An antibody Fv against a HicB-like antitoxin protein

We start from an antibody Fv that lays the second CDR of its heavy chain (HC) along a strand of the target, a HicB-like antitoxin domain-containing protein. The light chain (LC) touches the end of a nearby helix.

The target: MKKYLVIFEHTSTGYSAYAPDLPGLAAFGETRAEVEQNAREGIAFHIEGLLLEGLPIPEPSTESATLEVAVA

The starting design: VH: EVQLVQSGAEVKKPGESLKISCKGSGYDFPSFVVGWVRQMPGKGLEWMGYIILSLNFIRYSEKFKVQVTISADKSISTAYLQWSSLKASDTAMYYCARIQVGENHSRALAVWGQGTLVTVSS VL: DIVMTQTPLSLSVTPGQPASISCRSSQSLVTPDTDRLLHWYLQKPGQSPQLLIYEGSKRASGVPDRFSGSGSGTDFTLKISRVEAEDVGVYYCMQSRQAQLTFGQGTKVEIK

Backbone model:
């Protein structure tokens, strides 16, 4: 089991999602819960395809942080 | 029987937006994976990426991931290809095609739409 | 990306004569389960492409038996035993061994 960082963004119609370590993938949904599930299933589909193709599975290497900064 | 019907030809100017559609019909809906293929005038076929309609999950070809947006409305079995600001170099025929998926993941493009000609000129 | 190379790029054929198109890939298109992930399409003038042969040698529904596919590994061939006027157009091979699908550059078949 691998853990990939997934970034969620608000859109005019809901949410989008992507994974920095899996470039070229995107998922959409109307709610945060829906887009997360769509991303989970879609990434699983993508990884299964890589395994069947005999291609290497990208290693998760991206971290995130929330930094507090002062603004005037 | 599965069919893919695309929206009609478009004549546009540089800088305009555009969204073209590909509507699927038939009984094979739950596994509906739609790919997009570009054919520039007098040129061959180029893979753009796919969408899994039931999941709204997209995989872009590296070349196209910043040039276009692939999306869908699964409630009407329709996939979309969209540009926010067209360029003359976007002039091409655009096909949608159903990707065959199964246990061996053959991914043949068994069903093709009729194509949408997009002409971008000033 | 897997590079697909077709030869010849054009072919002028007398009706009733055979034709042969070669497709080479930069990597093997055969899976461990021996499936061949190479497909052939015909784009007739003014039409969308249509699937002719899938998985190396299997004919798509409605495709005449004068079309046949063969080969394995990195070398694949499409043969037309007797070319008819309706067979004119551009033939493409395509690999699906990887999710990044790639096509050959096409072979234009004409009647002379």

Structures and binding effects alike are computed with a model, not measured. Numbering is sequential along each chain, and residues without an HC or LC label belong to the target.

HC N56, HC I58 and HC Y60 form backbone hydrogen bonds with F28, A26 and G24. HC F57 rests against L25, G42 and I43, while HC Y50, HC I52 and HC V101 gather around F45. Each variant is built on the best design so far, which we call the parent sequence.

1. We begin with HC Y50R, HC L55E and LC R97Q, and the variant's predicted affinity, compared with that of the parent sequence, is lower. The original residues touch F45, N38 and E41, and the E53 backbone. A glutamate beside E41 may be repelled, but the variant has no reliable pose, and we cannot separate the replacements.

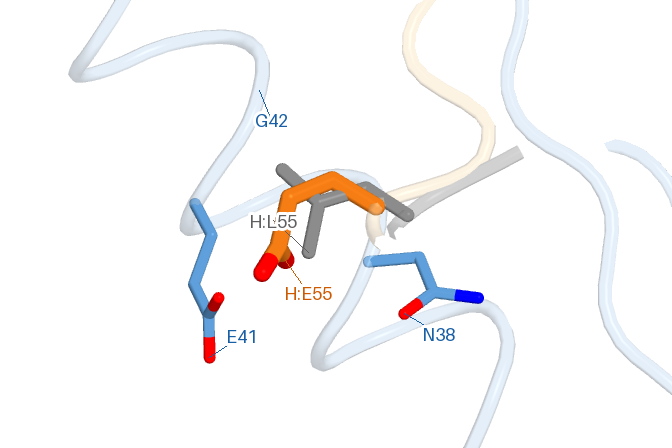
HC L55E is laid onto the earlier pose near N38, E41 and G42, with the old side chain gray, the new one orange and target residues blue. Here and below, any dashes link polar atoms that lie close in one sampled model; a bond that most other predictions lack is treated as absent in the text.

2. If we introduce HC N104G, what we expect to see is looser binding. The asparagine has no lasting target contact, and the variant cannot be placed with confidence, so contacts offer no explanation. Perhaps glycine makes the loop too flexible.

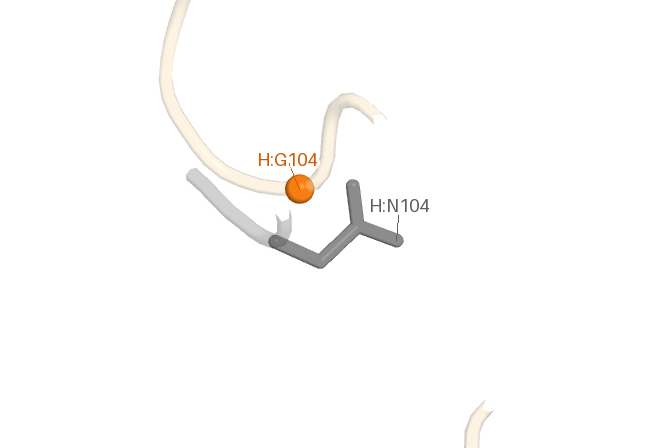
HC N104G is laid onto the earlier pose, with no target residue close enough to draw.

3. For the binder carrying HC I52K, predicted association is strongly favored over the parent sequence. Lysine lies against F45, as isoleucine does, and HC F57 gains contact with H46. Plausibly, the longer, flexible chain fits the ring better while its charge stays in water. We carry this replacement forward.

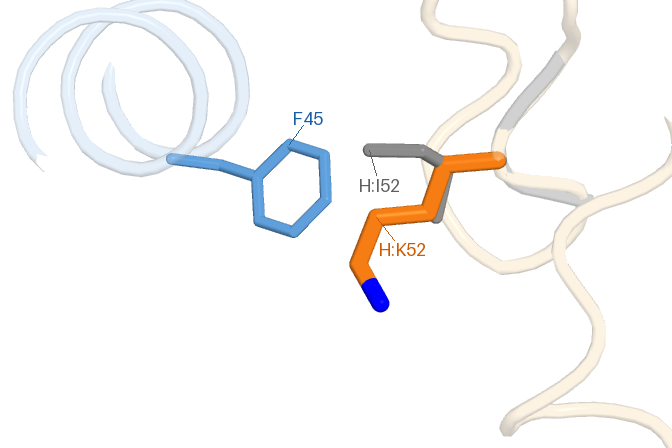
HC I52K is shown beside F45.

4. With the parent sequence as the baseline, HC F57T, HC R59L and LC Q98H sharply lower predicted affinity. In the parent, HC F57 touches L25, G42, I43 and H46, HC R59 meets L25 and H46, and LC Q98 meets E53 and L55. No dependable pose emerges for the variant. Losing the central aromatic ring is a likely cause, though it is not tested alone.

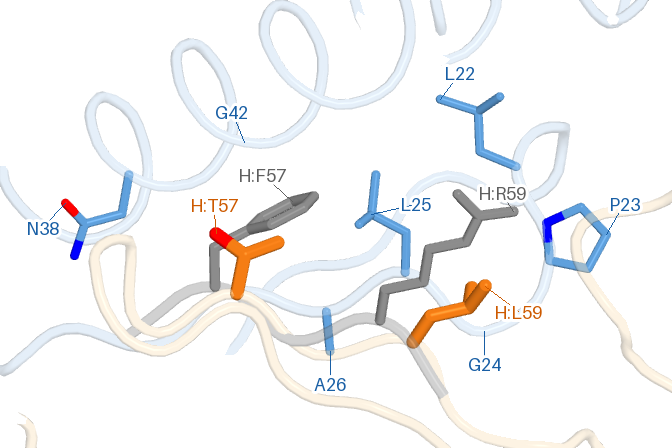
HC F57T and HC R59L are shown with target residues including G24, L25, A26 and G42.

5. HC L55I, HC V101E and LC T31S, placed in the parent sequence, favorably shift modelled binding. HC I55 keeps the backbone hydrogen bond to N38 and the contact with E41, and now also presses against N38. HC E101 only grazes F45, which the valine has by now left, and LC position 31 stays off the target. HC Y60 and HC K65 gain packing against G24, while HC F57 loses I43. A closer fit at N38 may help, but the credit is shared, and we keep all three.

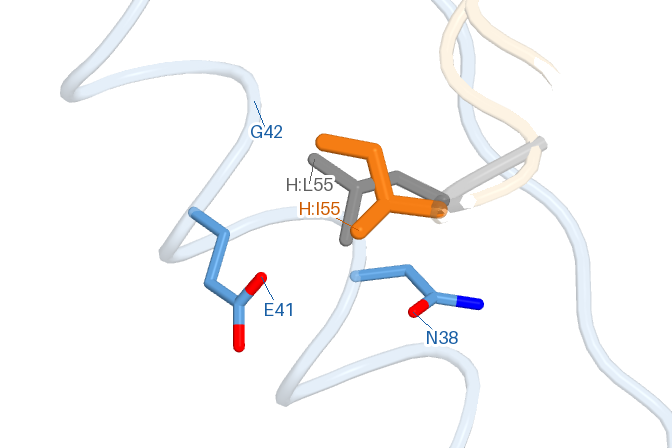
HC L55I is shown with N38, E41 and G42.

6. The LC R97L variant's computed affinity is lower than that of the parent sequence. By now the arginine hydrogen-bonds to the L52 backbone and lies against E53, whereas leucine merely brushes E53. This helix end seems to reward a side chain that can donate a hydrogen bond.

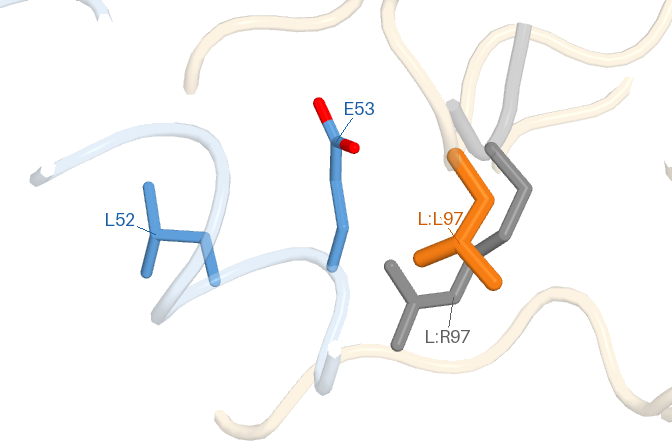
LC R97L is shown with L52 and E53.

7. If we introduce HC V33L and HC H105R, the prediction is tighter binding. Where histidine touches only L52, arginine also reaches F45 and forms a salt bridge with E48, although HC R107 loses its own with E53. Neither residue at HC position 33 makes steady contact. Arginine's long, charged chain is therefore the likelier contributor, though that is an inference. Both replacements join the parent sequence.

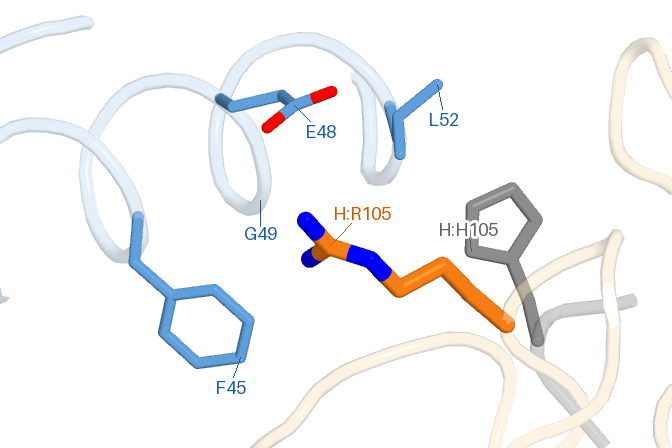
HC H105R is shown with F45, E48, G49 and L52.

8. For the binder carrying LC D33R, modelled association is disfavored relative to the parent sequence. The aspartate has no regular target partner, and arginine only skims L52. HC L33 gains F45, but LC R97 loses its hydrogen bond to L52, LC Q98 loses E53, and HC K65 loses G24. Reversing the charge may unsettle the neighboring LC loop.

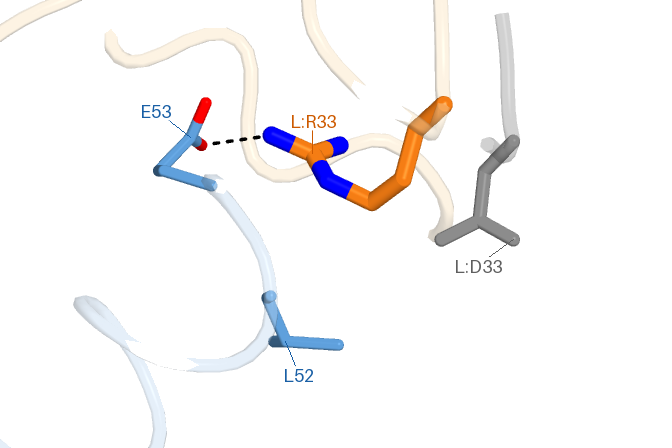
LC D33R is shown with L52 and E53.

9. Against the parent sequence, LC P32K keeps predicted affinity near baseline. Neither proline nor lysine engages the target steadily, which probably explains the indifference. We keep the proline.

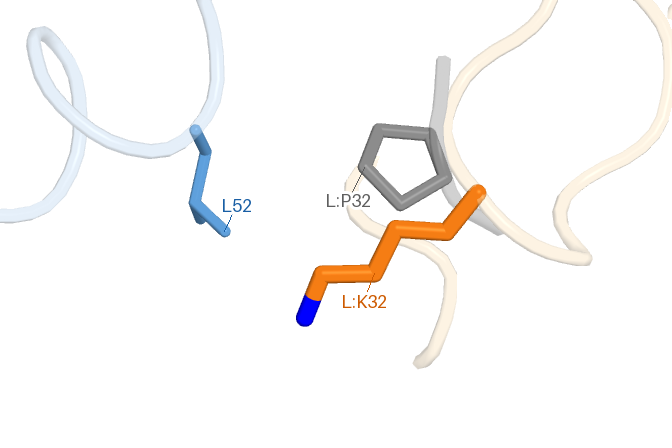
LC P32K is shown with L52.

10. HC I55V, HC F57L and LC P32R together shift computed binding very unfavorably. In the parent sequence, HC I55 meets N38 and E41, HC F57 meets L25, G42 and H46, and LC P32 has no steady partner. The variant's pose is uncertain. Shrinking both HC side chains may leave the center underpacked, and once again a large loss accompanies removal of the phenylalanine.

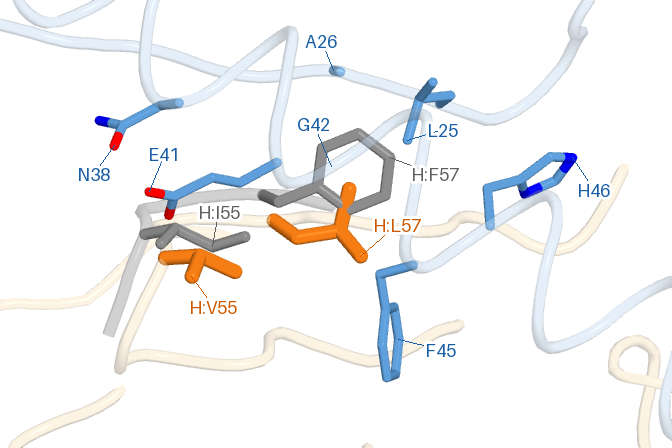
HC F57L and HC I55V are shown with target residues including L25, N38, E41, G42 and H46.

11. With HC I55N, HC N56H and HC R105K, predicted affinity is far lower than that of the parent sequence. These positions normally cover N38 and E41, F28, and the patch of F45, E48 and L52. We have no trustworthy pose to show what survives. Asparagine may be too polar to replace isoleucine, and lysine may not match arginine's flat end group, but neither idea is tested separately.

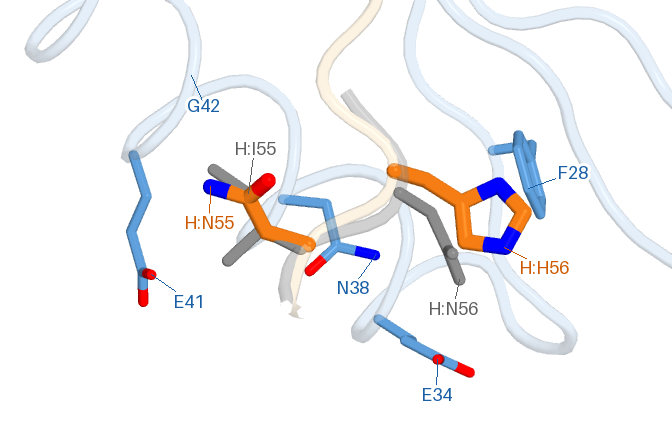
HC N56H and HC I55N are laid onto the earlier pose near F28, E34, N38, E41 and G42.

12. If we introduce HC K52G and LC R97E, we expect much looser binding. Glycine removes the side chain that lies against F45. Glutamate cannot donate arginine's hydrogen bond to L52, and it brings negative charge toward E53. Either could hurt, but without a settled pose this remains chemical reasoning.

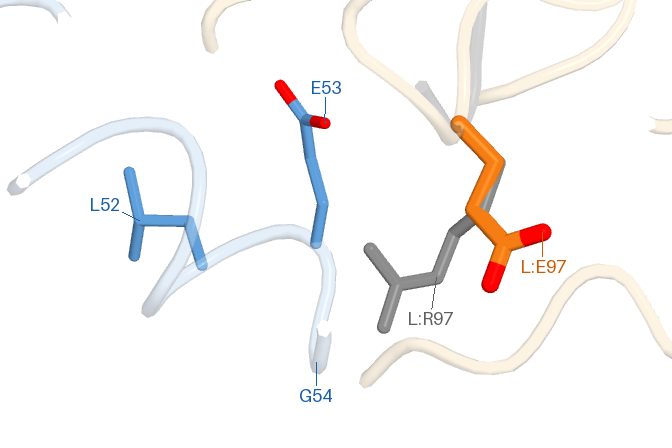
LC R97E is laid onto the earlier pose near L52, E53 and G54.

13. For the binder carrying HC Y50V and HC R105Y, predicted association is disfavored. Neither new residue holds onto the target, so both positions give up F45, and HC position 105 also gives up L52 and the E48 salt bridge. Elsewhere, HC I51 loses F28. A new salt bridge between HC R59 and E53 apparently does not compensate.

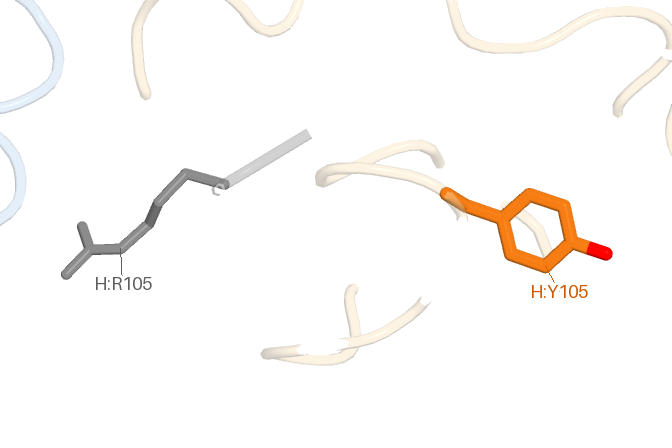
HC R105Y is shown with the old binder laid onto the new pose and no target residue close enough to draw.

14. With the parent sequence as the baseline, HC N56Y and LC A99Y leave modelled affinity about level. Their backbone hydrogen bonds, to F28 and E53 respectively, persist, which may be why larger side chains are tolerated. LC Y99 adds packing against E53, HC L33 reaches F45 and HC F57 regains I43, all without evident benefit. The parent sequence stands.

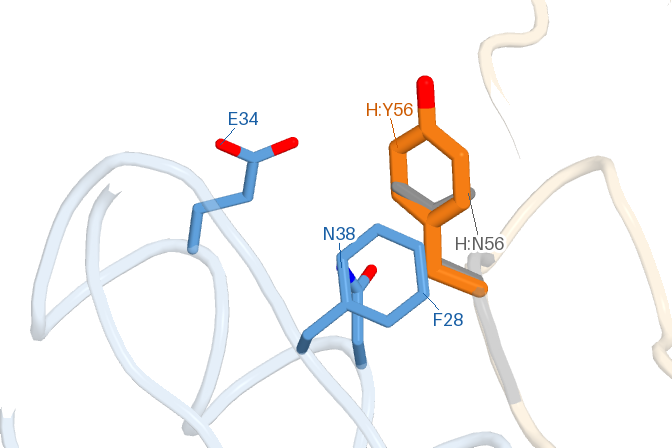
HC N56Y is shown with F28, E34 and N38.

15. HC R59S, placed in the parent sequence, leaves predicted binding about where it is. Arginine rests against L25 and H46 and hydrogen-bonds to H46, while serine scarcely reaches G24 and L25. The lost contacts would suggest a penalty, so they do not explain this result. We keep the arginine.

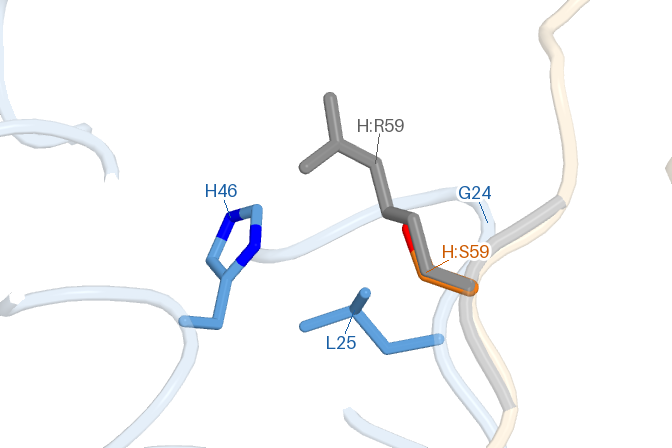
HC R59S is shown with G24, L25 and H46.

The best design overall is variant 7, carrying HC V33L, HC I52K, HC L55I, HC V101E, HC H105R and LC T31S. It is predicted to bind far better than the starting design, with a confidently modelled interface.

Its sequence: VH: EVQLVQSGAEVKKPGESLKISCKGSGYDFPSFLVGWVRQMPGKGLEWMGYIKLSINFIRYSEKFKVQVTISADKSISTAYLQWSSLKASDTAMYYCARIQEGENRSRALAVWGQGTLVTVSS VL: DIVMTQTPLSLSVTPGQPASISCRSSQSLVSPDTDRLLHWYLQKPGQSPQLLIYEGSKRASGVPDRFSGSGSGTDFTLKISRVEAEDVGVYYCMQSRQAQLTFGQGTKVEIK

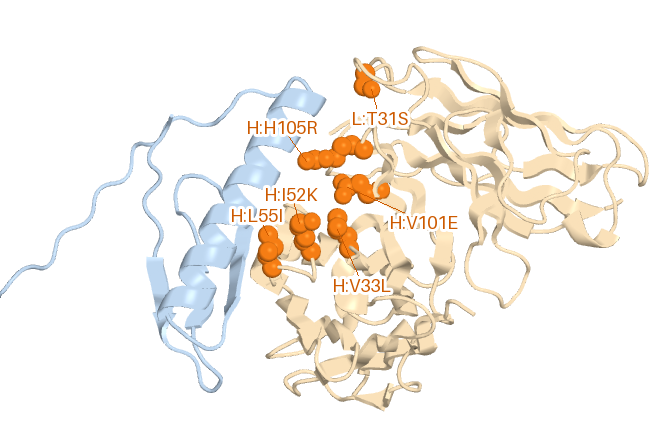
The whole final complex shows the target in pale blue, the binder in pale orange and side chains that differ from the start as orange spheres.

So what does this target want? The predictions favor backbone pairing with G24, A26 and F28, supported by a phenylalanine at HC position 57 and probably an isoleucine at HC position 55. Around F45, they favor HC K52, the one gain isolated to a single replacement, together with aromatic HC Y50 and long, positive HC R105, which also reaches E48. At the helix end, they favor a hydrogen-bond donor such as LC R97.

The predictions tolerate HC N56Y with LC A99Y, as well as HC R59S and LC P32K, so more contact is not automatically better, nor less contact worse. They disfavor HC N104G, LC D33R and LC R97L. On the weaker evidence of combined replacements, they also argue against shrinking the side chains at HC positions 50, 52, 55 and 57, or placing acidic residues beside E41 and E53.